Side-chain replacements in a nanobody against ribosomal protein uS17

A binder that lies across β-strands has to cover nonpolar side chains while providing for the backbone groups and charged residues among them. The site considered here, on small ribosomal subunit protein uS17, posed that problem: valines and an isoleucine lay close to arginines, a lysine and glutamates. The structures and binding effects described below may be plausible, but all were computed and none was measured.

Target sequence: MSERNQRKVYVGRVVSDKMDKTITVLVETYKKHPLYGKRVKYSKKYKAHDEHNEAKVGDIVKIMETRPLSATKRFRLVEIVEKAVVL

Starting nanobody (VHH): QWQLVESGGGLVQAGGSLRLSCTASGFTLDDYITGWYRQTAGNEREWVAFILNEDNFIYADSVKGRFTISRDNAKNTVYLQMNSLKPEDTAVYYCATGRRYGSSSRSWGQGTPVTVSS

Backbone model:
């Protein structure tokens, strides 16, 4: 199926919330290996804009591609799908 | 009307396997993020796994390596394959979905009970 929109959307886990209005999200994807045919896990961290500092480490979030906001920030927080239990 | 129907729960011995199904009607799941939750009596629901598409899914640490979430778009169904079940996996399992783009309220199913005996 061709992409419905050209903007990428991912679900992942927040692994850093230390920067103002910026979270780092760990996204794991699984793709078929071109030589062996098995699905292989790929992990990548994405920086996403969090305008109101809503997301915290451990939260499960949905992020969407946006125009570059900095050299490394190309996503924005769309939704916190689940809040982590904070102790 | 929009409905999610869970099935596949039951009683199983520790170490066993079950496969839960969540079938949607009235809408197609490929536009949505879908997940499984579980709840024991008197406690809040805890998330188990979410799937956005066949390439992007995530698991709670307590089930990683034992559970596998998948989606069959032709059947409009999300599955949770539960292997190496433990007594602490005993709960009512719920399916829930929300839109892929933008924020939305979650839609929930009725739940399917799973009991894992020792």
């Amino acid at each position: 199926m061709s992409e419905r929109n050209q903007r990428k959307v991912y679900v992942g886990r927040v692994v850093s919330d230390k920067m103002d209005k910026t979270i780092t999200v760990l996204v794991e994807t699984y793709k078929k290996h071109p030589l062996y045919g098995k699905r292989v896990k790929y992990s990548k961290k994405y920086k996403a804009h969090d305008e109101h500092n809503e997301a915290k480490v451990g939260d499960i979030v949905k992020i969407m591609e946006t125009r570059p906001l900095s050299a490394t920030k190309r996503f924005r927080l769309v939704e916190i799908v689940e809040k982590a239990v904070v102790l | 009307q929009w409905q999610l129907v869970e099935s596949g729960g039951g009683l199983v011995q520790a170490g066993g396997s079950l496969r839960l199904s969540c079938t949607a009607s009235g809408f197609t799941l490929d536009d949505y993020i879908t997940g499984w939750y579980r709840q024991t009596a008197g406690n809040e629901r805890e998330w188990v796994a979410f799937i956005l598409n066949e390439d992007n899914f995530i698991y709670a640490d307590s089930v990683k390596g034992r559970f596998t979430i998948s989606r069959d778009n032709a059947k409009n169904t999300v599955y949770l394959q539960m292997n190496s079940l433990k007594p602490e996996d005993t709960a009512v399992y719920y399916c829930a979905t929300g839109r892929r783009y933008g924020s939305s309220s979650r839609s929930w199913g009725q739940g399917t009970p799973v009991t894992v005996s020792s």

Residues are numbered sequentially along each chain, without an antibody numbering scheme. All replacements were made in the binder, and each variant was compared with the parent sequence, meaning the best design up to that point.

1. Against the target, the I33L variant was predicted to perform better than the parent sequence. In CDR1, Ile33 had rested against target Val11, whereas Leu33 reached target Lys62 and Val81 as well. Moving the branch point one carbon outward probably let the same nonpolar volume fit the surface more closely. The replacement was carried forward.

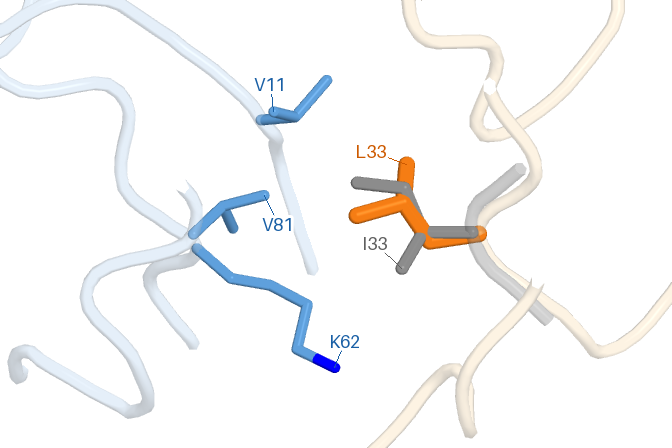
I33L beside target Val11, Lys62 and Val81, with the old side chain gray, the new one orange and the target residues blue. Throughout, dashed lines are the polar contacts of just the one model drawn; the text follows the consensus of the predictions, so the two can differ.

2. Incorporating D31W was not expected to alter affinity. Asp31 of CDR1 had only grazed target Ser2, and tryptophan found no lasting contact. A large nonpolar side chain presumably gained nothing without a surface to cover, and Asp31 was retained.

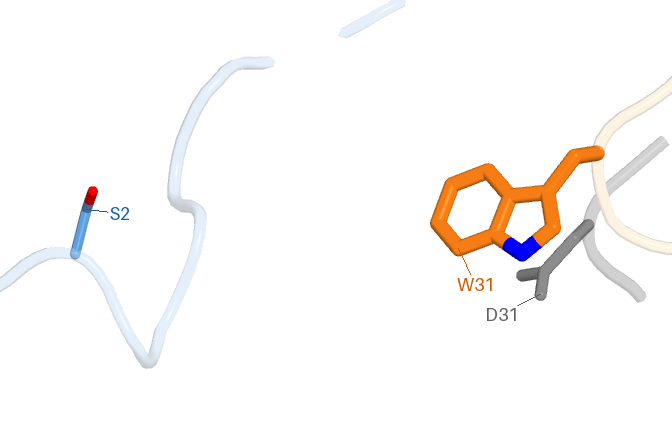
D31W shown with target Ser2.

3. Relative to the parent sequence, D55K was predicted to bind far worse. Asp55 of CDR2 had lain against target Tyr30, hydrogen-bonded to it backbone to backbone, and formed a salt bridge with target Arg39. The variant could not be placed reliably on the target and was discarded. Repulsion between the new lysine and that arginine was a plausible cause.

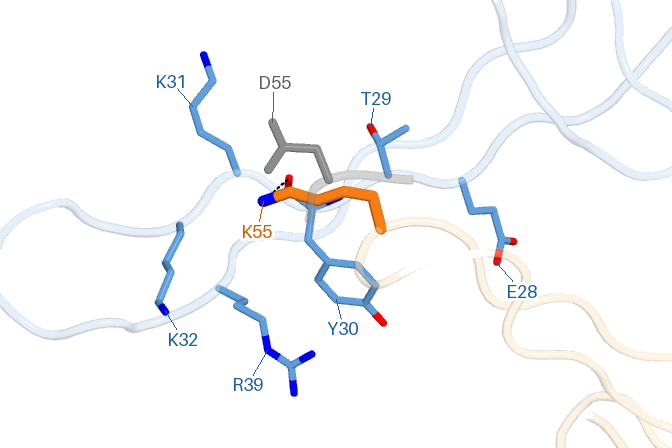
D55K near target Tyr30, Lys31, Lys32 and Arg39.

4. The L52P variant seemed, in the models, to bind far less strongly than the parent sequence. Leu52 of CDR2 had covered target Val9 and Tyr10, but with proline no dependable binding arrangement emerged. Proline has a shorter reach, lacks an amide hydrogen and restricts the backbone, any of which could have disturbed the loop. Leucine was kept.

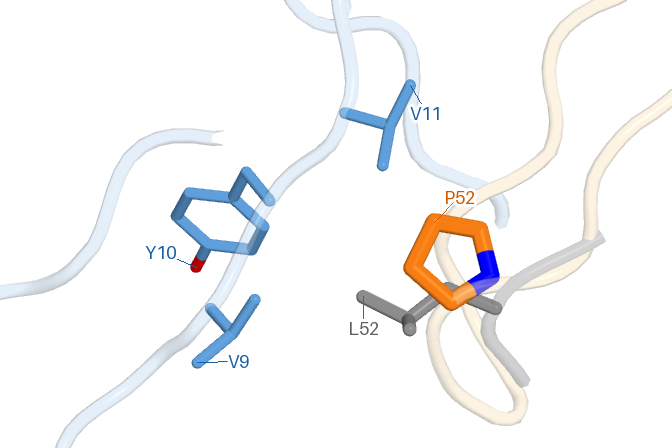
L52P beside target Val9, Tyr10 and Val11.

5. Versus the parent sequence, N56H was computed to bind far worse. The side chain of Asn56, in CDR2, had hydrogen-bonded to the backbone of target Val11 and Glu28. The variant's position on the target was uncertain, but a rigid imidazole probably could not reproduce the geometry of the small amide. The replacement was dropped.

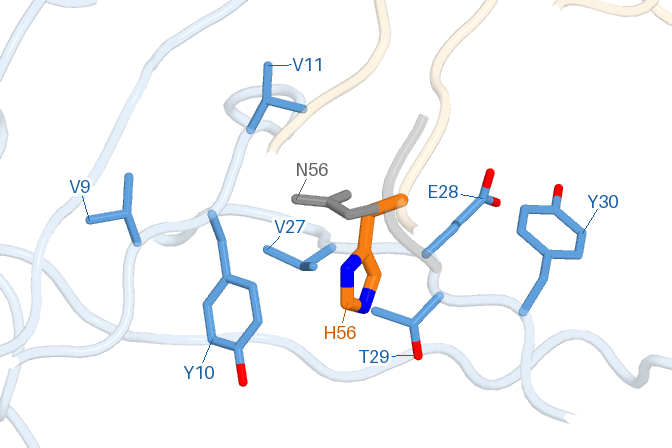
N56H laid onto the earlier design's pose, near target Tyr10, Val11, Glu28 and Thr29.

6. The predicted effect of G102E/R106Y on target engagement was a large reduction. In CDR3, Gly102 had lightly touched target Lys62, Val78 and Glu79, while Arg106 had formed a salt bridge with that glutamate. The variant gave no trustworthy complex and was set aside. Adding an acid and removing a base near target Glu79 and Glu82 was probably unfavorable, although neither replacement was tested alone.

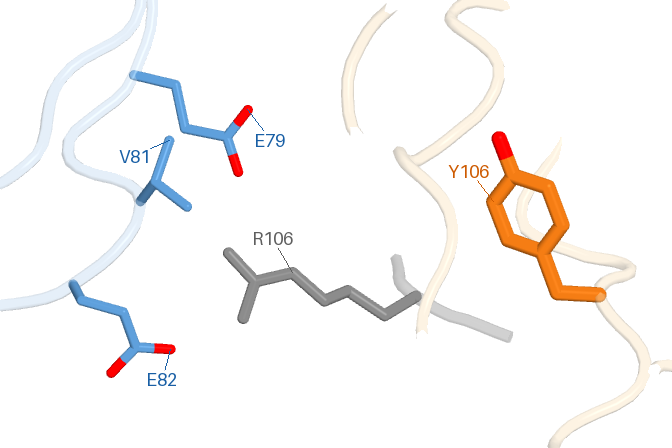
R106Y laid onto the earlier design's pose, with target Glu79, Val81 and Glu82.

7. Against the target, the N56D variant performed far worse in prediction than the parent sequence. No reliable complex was obtained, although aspartate has nearly the shape of asparagine. A carboxylate cannot donate hydrogen bonds, so the bonding of Asn56 to the backbone of target Val11 and Glu28 probably depended on its amide donor. Burying a charge may have added to the cost, and asparagine stayed.

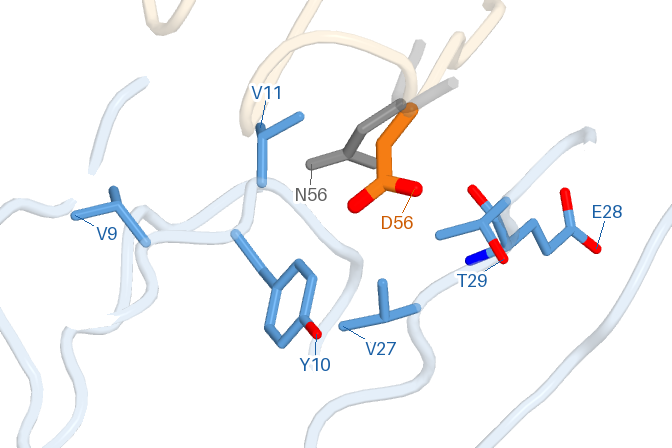
N56D superimposed on the earlier design's pose, near target Tyr10, Val11, Glu28 and Thr29.

8. Incorporating R99K left the predicted affinity about the same. Both residues at this CDR3 position hydrogen-bonded to target Lys62 through their backbone, which may explain why exchanging one cationic side chain for another mattered little. Arg99 was retained.

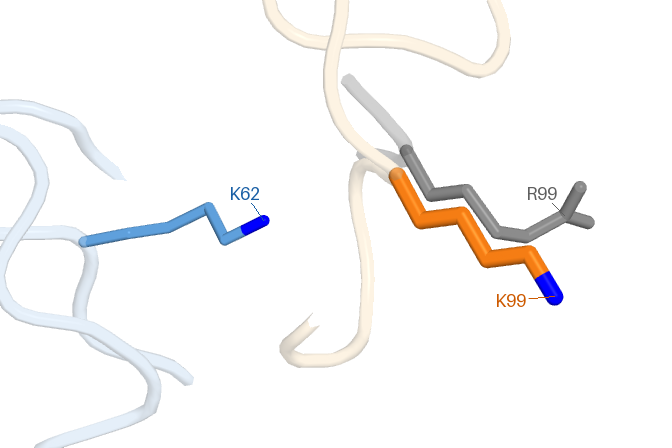
R99K beside target Lys62.

9. Relative to the parent sequence, G102T/R106K was predicted to bind better. Thr102 only brushed target Glu79, one of the residues that glycine had grazed. The salt bridge from binder position 106 moved from target Glu79 to Glu82, so a positive charge still faced the acidic patch. The gain could not be assigned to either replacement alone, and both entered the parent sequence.

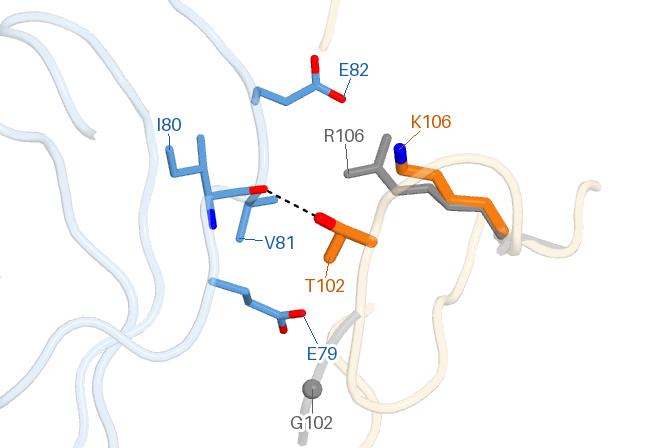
G102T/R106K with target Glu79, Ile80, Val81 and Glu82, the old binder laid onto the new pose.

10. The R100K variant appeared, by computation, to bind more strongly than the parent sequence. Arg100 of CDR3 had made only marginal contact with target Lys62, whereas Lys100 formed a backbone hydrogen bond to it and lay against target Val9. Binder Asn53 also gained a hydrogen bond to the backbone of that valine. These gains apparently outweighed the loss of the Glu54 backbone hydrogen bond and Asp55 salt bridge from the binder to target Arg39. Lys100 was carried forward.

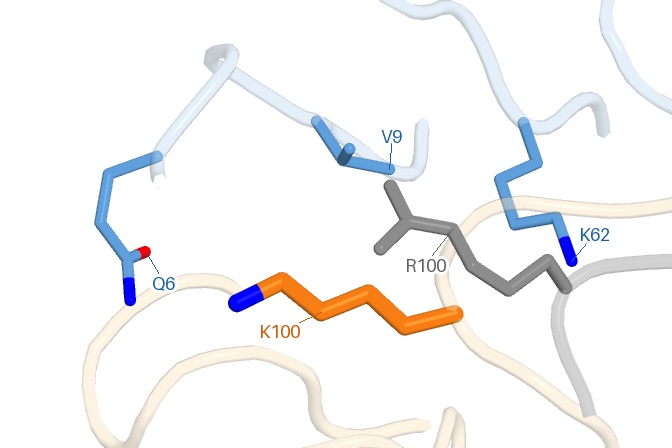
R100K with target Gln6, Val9 and Lys62, the old binder laid onto the new pose.

11. Versus the parent sequence, L52F/D55G was modelled as binding far worse. Phe52 touched target Val9 but lost the leucine's contact with target Tyr10, while Gly55 preserved the backbone pairing with target Tyr30. Binder Asn53 and Lys100 lost their hydrogen bonds to the target. Either the bulkier ring or the more flexible glycine could have unsettled the loop, and neither was kept.

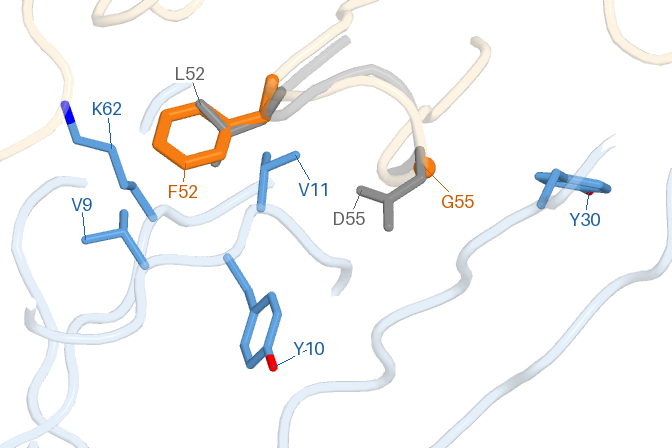
L52F/D55G among target Val9, Tyr10, Val11, Tyr30 and Lys62.

12. With N56Y, predicted target engagement was greatly reduced. In the parent sequence, Asn56 now nestled against target Tyr10 and Thr29 while still bonding to the backbone of target Val11 and Glu28. Tyrosine was probably too large for this space. The variant had no well-defined placement and was rejected.

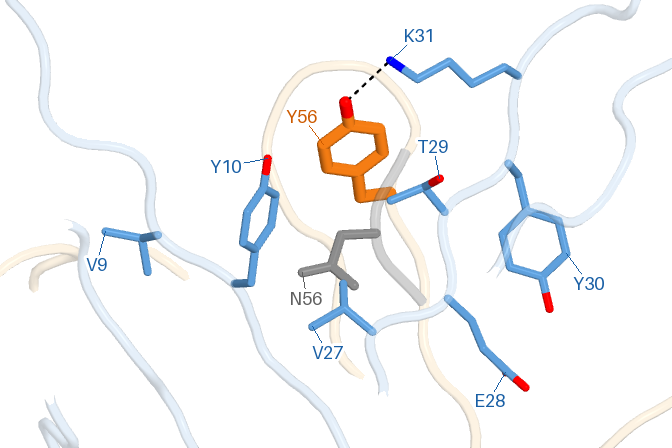
N56Y near target Tyr10, Glu28, Thr29 and Tyr30.

13. Against the target, the L52F variant was predicted to perform far worse than the parent sequence. The ring contacted target Val9, Tyr10 and additionally Val11, but binder Ile58 and Tyr59 lost their contacts with target Arg13, and binder Lys100 lost its hydrogen bond to target Lys62. The extra bulk may have pushed other parts of the interface apart. Phenylalanine thus sufficed for a large predicted loss without D55G, and Leu52 stayed.

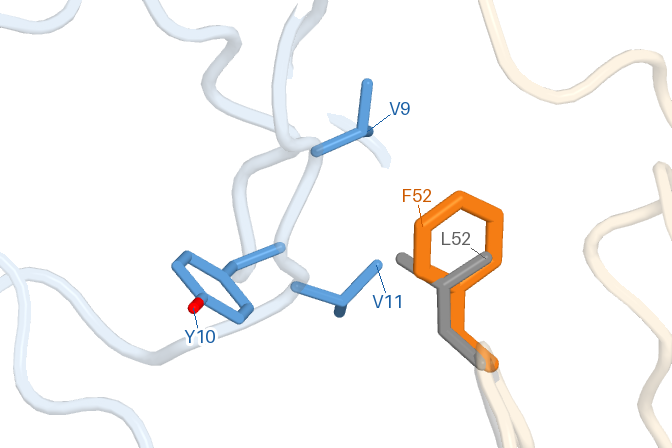
L52F beside target Val9, Tyr10 and Val11.

14. Incorporating K100V was expected to reduce affinity. Valine preserved both the contact with target Val9 and the backbone bond to target Lys62, so the local contacts did not explain the result. Elsewhere, the binder regained its links to target Arg39 but lost the Asn53 hydrogen bond and the contacts of Ile58 and Tyr59 with target Arg13, suggesting a shift in its seating. Lys100 was retained.

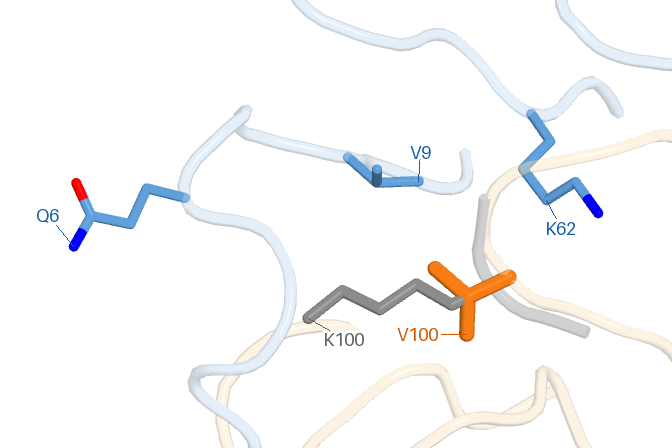
K100V with target Gln6, Val9 and Lys62.

15. Relative to the parent sequence, N56L was computed to bind worse. Leucine fitted against target Tyr10, Val11 and Thr29 but could not hydrogen-bond to the target backbone. Binder Asp55 gained contacts with target Tyr30 and Arg39, while binder Asn53 lost its hydrogen bond and Ile58 parted from target Arg13 and Ile60. Nonpolar contact seemed to compensate only partly for the amide, and the replacement was not adopted.

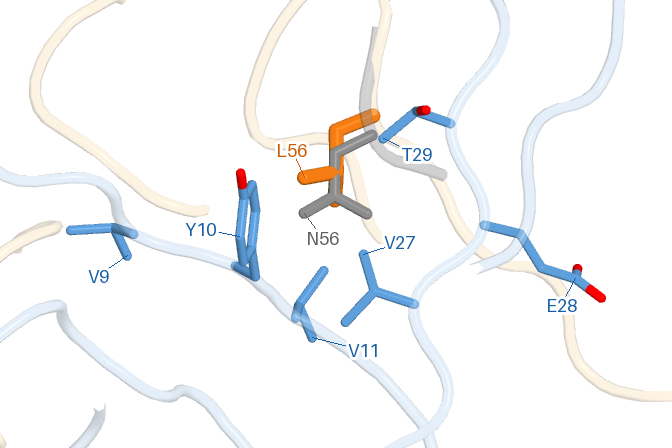
N56L among target Tyr10, Val11, Glu28 and Thr29.

16. The Y101W/S103M variant seemed, in prediction, to bind far less strongly than the parent sequence. In CDR3, Tyr101 had covered target Val9 and Met64, and Ser103 had touched target Glu79. Trp101 instead lay on target Glu79 and Val81, with a backbone bond to the glutamate, while Met103 had no stable partner. Binder Asn53, Ile58 and Lys100 also lost contacts. The loop had probably rearranged, though the two replacements' effects could not be separated. Both were dropped.

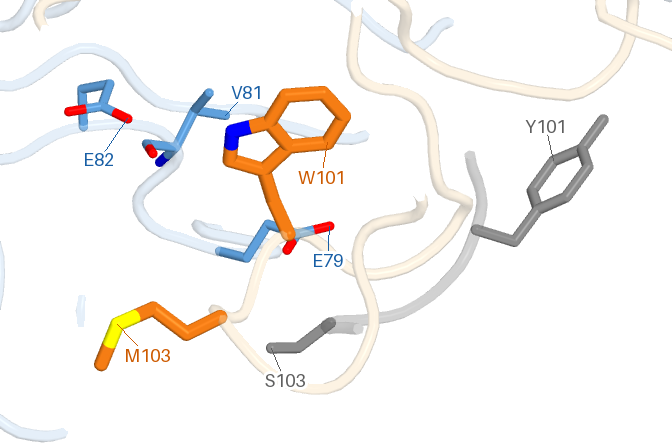
Y101W/S103M with target Glu79, Val81 and Glu82, the old binder laid onto the new pose.

17. Versus the parent sequence, S104G was predicted to bind about equally well. Ser104 of CDR3 had scarcely reached target Glu79, whereas glycine formed a backbone hydrogen bond to it. Loss of the bond between binder Asn53 and target Val9 may have offset this gain. Serine remained.

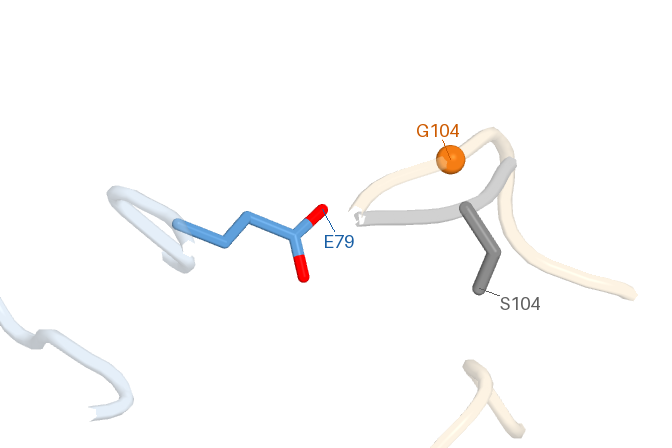
S104G beside target Glu79.

18. When N56H was introduced into the current parent sequence, modelled target engagement fell sharply. This time histidine could be placed, touching target Thr29, but it lacked asparagine's contact with target Tyr10 and its bonds to the target backbone. Binder Ile58 also withdrew from target Gly12, Arg13 and Ile60. The intervening CDR3 replacements had apparently not made histidine tolerable, and Asn56 was kept.

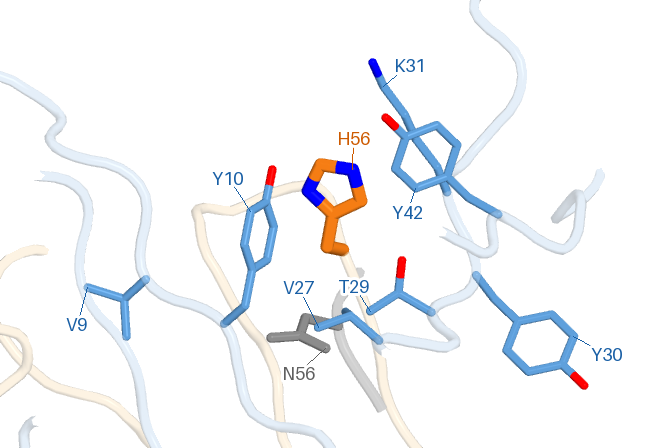
N56H near target Tyr10, Val27, Thr29 and Tyr30.

19. Against the target, the L52A variant was predicted to perform worse than the parent sequence. Alanine touched target Val11 in place of Val9 and Tyr10. Binder Leu33 gained contact with target Lys62, but binder Tyr59 lost its backbone bond to target Arg13. A methyl group was probably too small to fill the leucine's space, and the parent sequence stood.

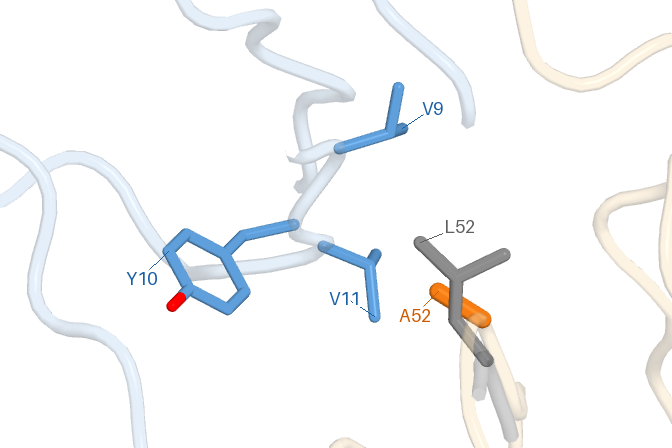
L52A beside target Val9, Tyr10 and Val11.

The best design overall was variant 10, which carried I33L/R100K/G102T/R106K. It was predicted to bind far better than the starting nanobody, and its interface was modelled with confidence.

Final sequence: QWQLVESGGGLVQAGGSLRLSCTASGFTLDDYLTGWYRQTAGNEREWVAFILNEDNFIYADSVKGRFTISRDNAKNTVYLQMNSLKPEDTAVYYCATGRKYTSSSKSWGQGTPVTVSS

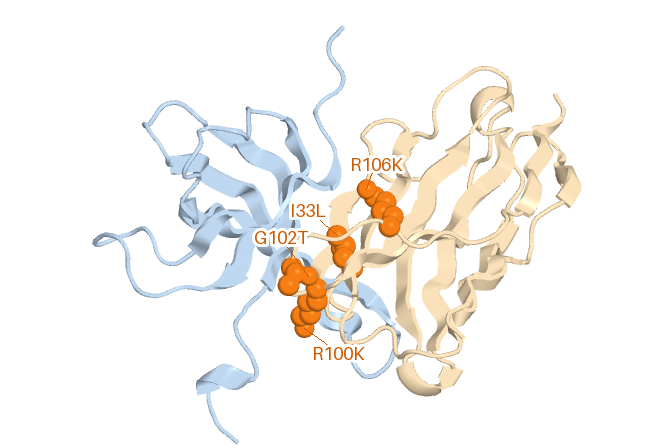
The whole final complex, with the target pale blue, the binder pale orange and the side chains of I33L/R100K/G102T/R106K as orange spheres.

The predictions favored a binder that covered the target's nonpolar strands with side chains of closely matched size: Leu33 on target Val11 and Val81, Leu52 on target Val9 and Tyr10, and Tyr101 on target Val9 and Met64. They favored the small, neutral amide of binder Asn56 against the target backbone, and lysine over arginine or valine at binder position 100. Lys106, introduced together with Thr102, supplied a positive charge opposite target Glu82. Binder Tyr37, Trp47, Phe50, Phe57, Ile58, Tyr59 and Asp61 extended the interface over target Arg13, Tyr30, Ile60 and Glu82, but were never varied.

The predictions disfavored every replacement tried for binder Asn56, as well as proline, phenylalanine or alanine at position 52 and lysine at position 55, near target Arg39. They also disfavored the paired replacements that made CDR3 more acidic or bulkier. A new local contact was not enough by itself, because several variants that gained one gave up contacts elsewhere and were predicted to bind no better.